# Side-chain substitutions in a nanobody against a bacterial DUF86 protein

The target is a bacterial DUF86 domain-containing protein: MERIRQKIGRINEHLSIIRAIKDDCSRKFAVDPIYRGALLHYLYLLSDGCIVLAELVIKHKGLRLPQSYAESFDILGESKVLDEDFAYRFASIAGFRNFLAHDYEKIDQEVICGAIMNSLNDVDIFLQHIRKSMGLVG

The starting binder is a 118-residue nanobody: EVQLVESGGGLVQPGGSLTLSCAASGSTDGIDRMAWYRQAPGKKRELVAGISSDGSTRYMDSVKGRFTISRDNAKNSVYLQMNSLRAEDTAVYYCAAIDVLGFGGQYWGQGTLVTVSS

The site is mostly helical. Target Y88 meets binder R33, L47, R58 and I98, with the target's charged D74, D85 and R89 nearby. The binder's CDR3 loop covers a hydrophobic patch that includes target F90, I93, F96, F99 and V111.

Numbering is sequential along each chain, not by an antibody scheme. All structures and binding changes here are computed, not measured in the lab. Only predicted improvements are carried forward.

## L101F

Against the running best, the starting design, L101F is predicted to tie. The ring at this CDR3 position meets target F99 and V111, as leucine does. Binder V100 gains contact with target F96, while binder M34 loses a hydrogen bond and R58 a salt bridge.

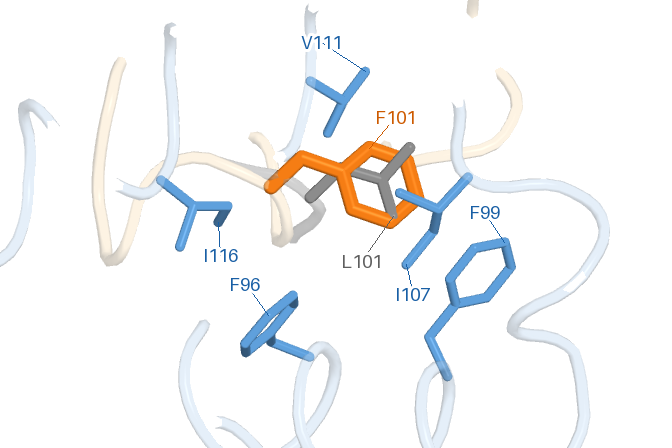
L101F near target F96, F99 and V111, with the old side chain gray, the new one orange and target residues blue. Here and below, any dashes link polar atoms that lie close in one sampled model; the discussion ignores those that don't recur across predictions.

## V100I

The V100I mutant, built from the running best, is modelled as neither stronger nor weaker. Both side chains rest on target G95, and the added carbon finds no new partner.

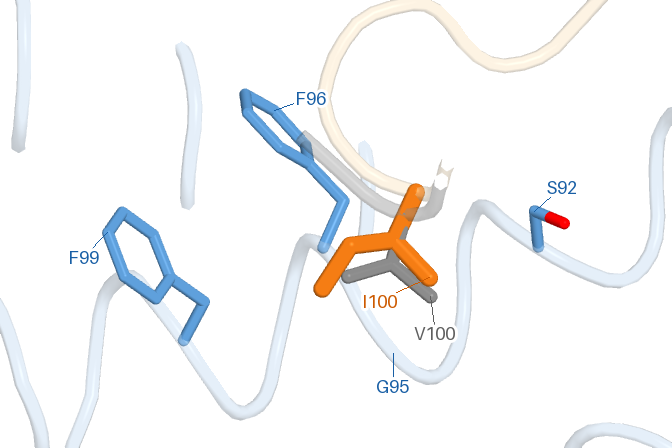
V100I beside target S92, G95, F96 and F99.

## R33K

Adding R33K in CDR1 is expected to weaken binding. Lysine keeps arginine's packing and hydrogen bond with target Y88 but loses the salt bridge to target D74, perhaps through its shorter reach.

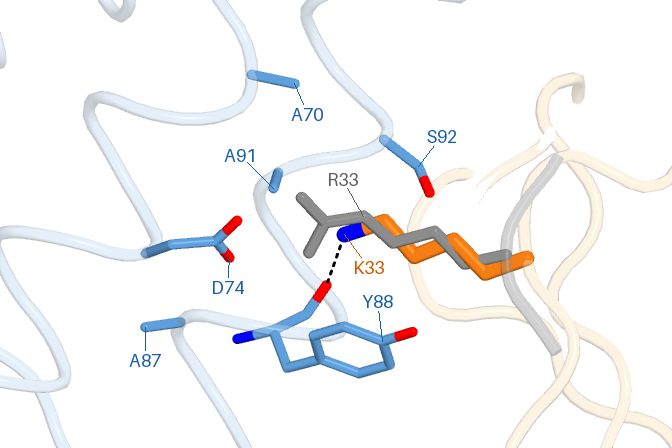
R33K beside target D74 and Y88.

## R33L

Against the running best, R33L is predicted to lose heavily. No reliable binding arrangement emerges, plausibly because leucine's side chain can neither pair with target D74 nor hydrogen-bond to the Y88 backbone.

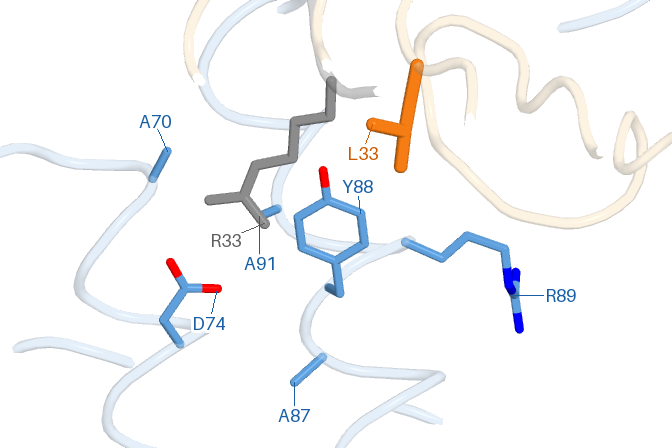
R33L with target D74, Y88 and A91.

## M34L

The M34L mutant is computed to be the weaker binder. This CDR1 residue keeps its backbone hydrogen bond to target Y88, while binder L101 loses target V111. The local contacts do not explain the result.

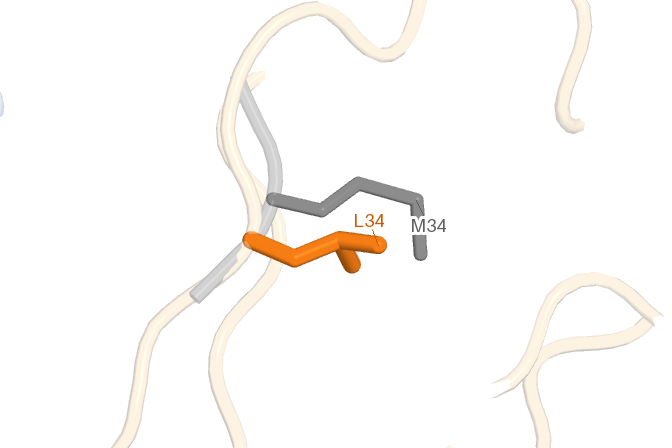
M34L, with no target residue close enough to draw.

## Q106Y

Introducing Q106Y in CDR3 is expected to weaken binding. Tyrosine lies against target R89, as glutamine does, but binder G104 loses its backbone hydrogen bond to target S92. The rigid ring may shift the loop.

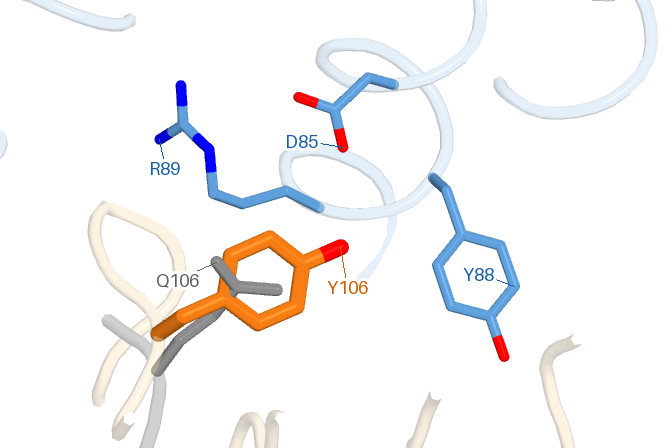
Q106Y beside target D85, Y88 and R89.

## L101F and G102R

Against the running best, L101F with G102R is predicted to win, and both are carried forward. Binder F101 adds target F96 to its contacts with F99 and V111, while binder R102, like glycine, only grazes target S119. Since L101F alone ties, the gain appears to need R102, whether by itself or by helping to seat the ring.

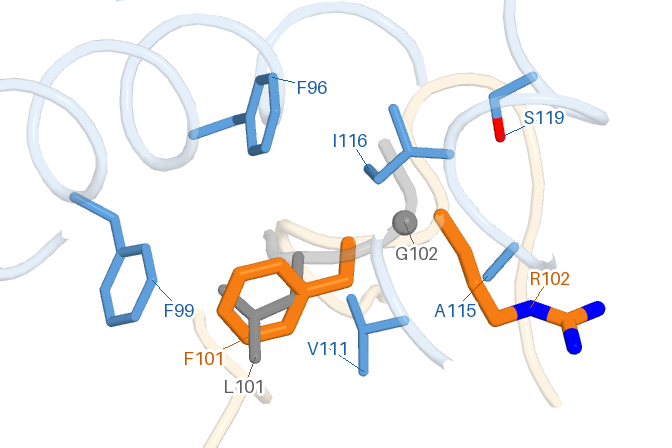
L101F and G102R among target F96, F99, V111 and S119.

## R33Y and F101E

The mutant carrying R33Y and F101E is modelled as a far weaker binder, and it cannot be placed with confidence. Tyrosine removes the charge that pairs with target D74, and glutamate brings a charge to the hydrophobic patch. Either could be responsible.

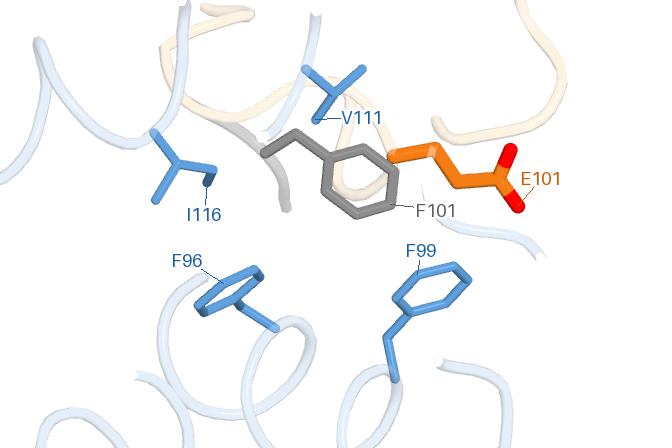
F101E laid onto the earlier design's pose, near target F96, F99 and V111.

## R33G

Adding R33G is expected to weaken binding greatly, and it leaves the binder's position uncertain. Glycine has no side chain to offer target D74 or Y88, which suggests that arginine serves as an anchor.

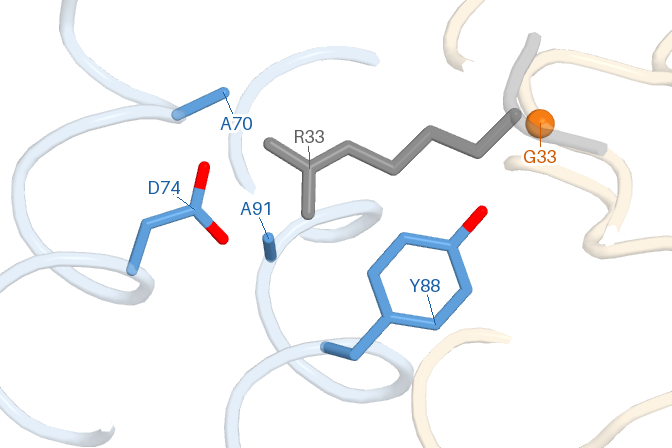
R33G with target D74 and Y88.

## G104A

Against the running best, G104A is predicted to win, and it is kept. Glycine at this CDR3 position holds target R89 through backbone hydrogen bonds alone. Alanine nestles against target F86, R89, F90 and D122, and its backbone bonds to R89 and D122. The methyl group probably fills a small hollow.

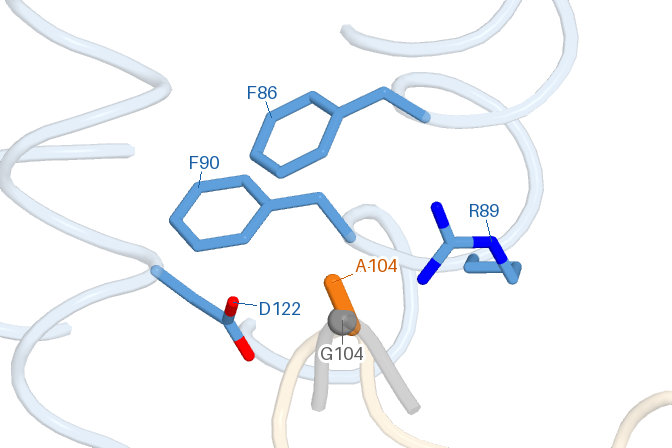
G104A among target F86, R89, F90 and D122.

## A104E

Built from the new running best, the A104E mutant is computed to bind far more weakly. Glutamate forms a salt bridge with target R89, but it loses target F90 and sits near the negative D122. Repulsion and crowding probably outweigh the new ion pair.

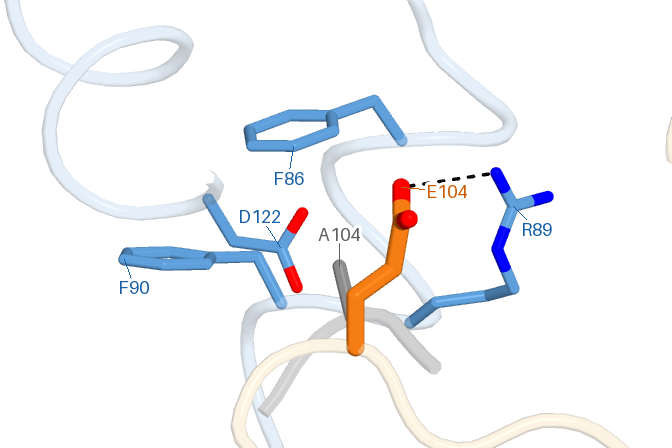
A104E among target F86, R89, F90 and D122.

## V100I in a changed loop

Adding V100I is now expected to tighten binding, and it joins the running best. Where valine touches only target G95, isoleucine also reaches S92 and F96. The same substitution ties in the starting design, so the intervening CDR3 changes may bring the extra carbon within reach of the target.

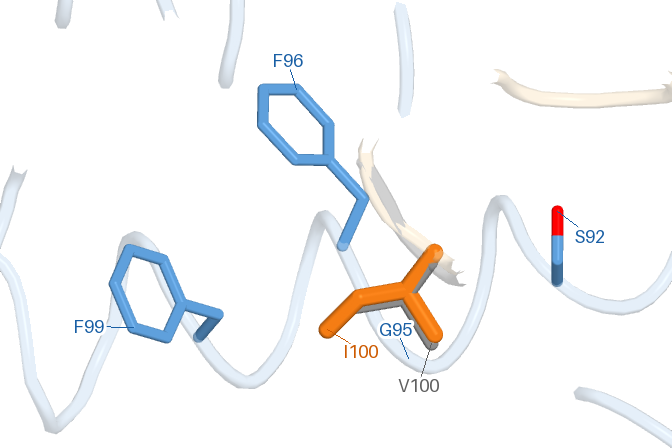
V100I beside target S92, G95, F96 and F99.

## R102H and Q106R

Against the running best, R102H with Q106R is predicted to tie. Histidine retains the contact that binder R102 now makes with target A115. Binder R106 gains a salt bridge to target D85 but lies against the positive R89, so attraction and repulsion may cancel.

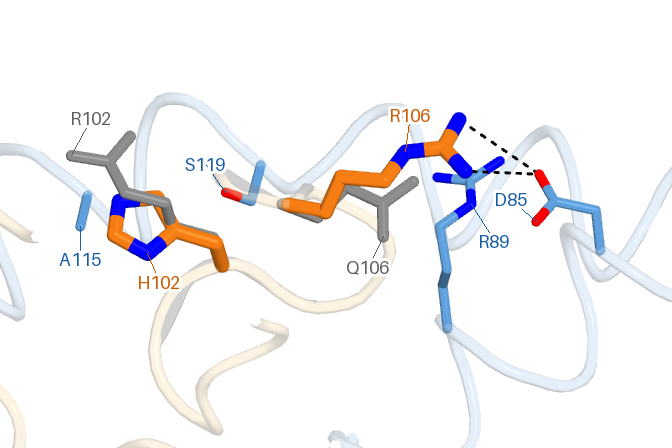
R102H and Q106R with target D85, R89, A115 and S119.

## R58V and I100Q

The mutant carrying R58V and I100Q is modelled as the weaker binder. In CDR2, valine still touches target Y88 but gives up a salt bridge to target E84. In CDR3, the polar glutamine keeps target S92 and G95 but loses F96. The two effects cannot be separated.

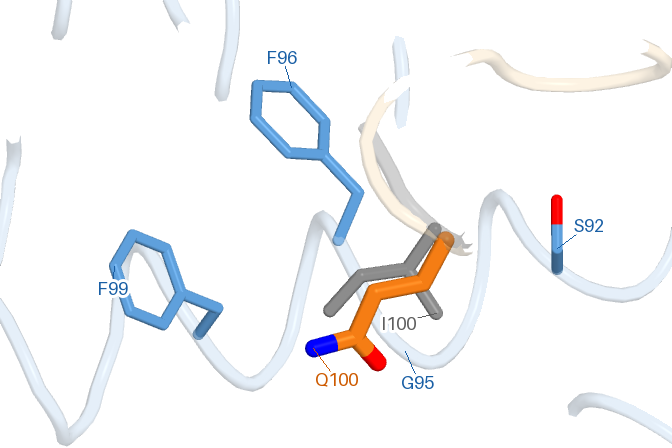
I100Q beside target S92, G95 and F96.

## F103E and A104G

Adding F103E and A104G is expected to weaken binding greatly. Binder F103 spans a broad, largely nonpolar surface that includes target F90, I93, F96, I116 and V123, whereas glutamate meets only target N118. Glycine also gives up alanine's packing, so both substitutions may contribute.

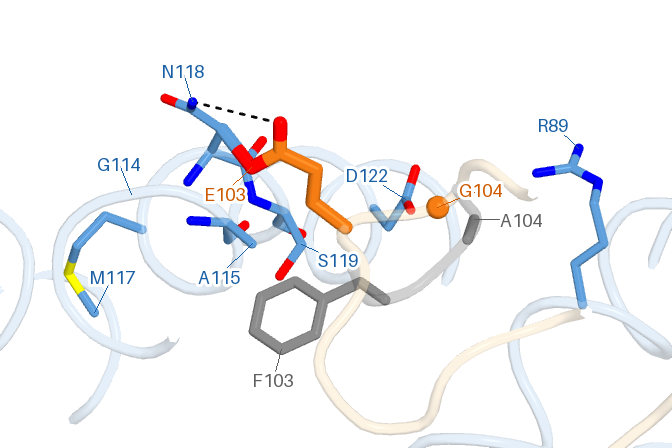
F103E and A104G near target R89, N118 and D122, with the old binder laid onto the new pose.

## R33K and G50N

Against the running best, R33K with G50N is predicted to lose. Lysine again misses target D74. In CDR2, asparagine presses on target Y88, which glycine hardly reaches, while binder L47 and I51 lose their contacts with that tyrosine. Crowding may therefore add to the loss of the salt bridge.

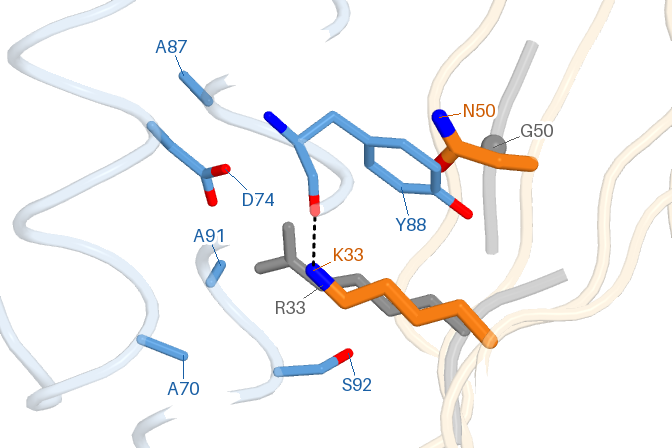
R33K and G50N with target D74, Y88 and S92.

## D29S and Q106A

The mutant carrying D29S and Q106A is computed to be the stronger binder and becomes the running best. Position 29 in CDR1 makes no lasting target contact in either form, and alanine largely withdraws from target R89. Elsewhere, binder K44 gains a salt bridge to target D83, while binder R58 leaves target E84 to lie against D74, near the positive R64. The gain may come from a small repositioning, but neither substitution can be credited alone.

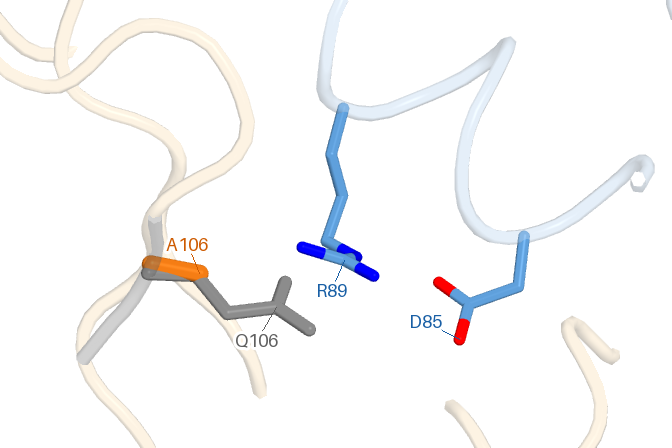
Q106A beside target D85 and R89.

## The resulting design

The overall best carries D29S, V100I, L101F, G102R, G104A and Q106A. It is predicted to bind far better than the starting design, with a confidently modelled interface.

Its sequence is: EVQLVESGGGLVQPGGSLTLSCAASGSTSGIDRMAWYRQAPGKKRELVAGISSDGSTRYMDSVKGRFTISRDNAKNSVYLQMNSLRAEDTAVYYCAAIDIFRFAGAYWGQGTLVTVSS

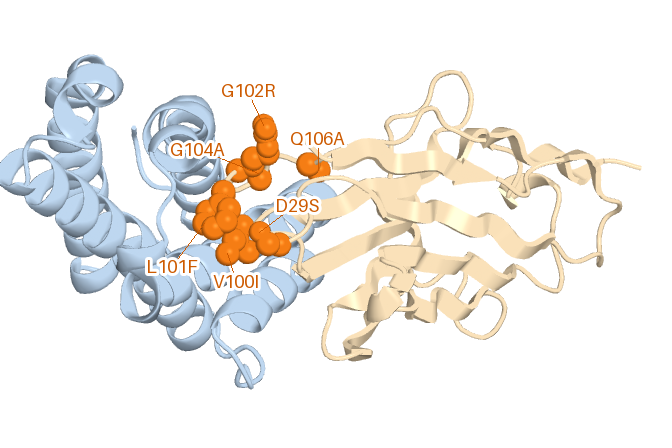
The final complex, with the target pale blue, the binder pale orange and side chains that differ from the start as orange spheres.

## What this target wants from a binder

The predictions favor arginine at binder position 33, where it links target D74 and Y88. Every replacement tried fares worse, even lysine. Binder L47, I51, R58 and I98 complete the setting around Y88, while framework Y37 and K44 meet target D85 and D83.

In CDR3, they favor nonpolar side chains sized to the hydrophobic patch: isoleucine at 100, phenylalanine at 101 and 103, and a small alanine at 104. Context matters, since F101 shows a gain only when introduced with R102, and I100 only in the remodelled loop. The case for F103 rests on its broad contacts and a double mutant, and A106 is tested only alongside S29.

The predictions disfavor glutamate at 104, near target D122, and probably at 101 and 103 too. They also disfavor tyrosine at 106 and leucine at 34. A new salt bridge is not expected to be enough when it also places the side chain beside a like charge.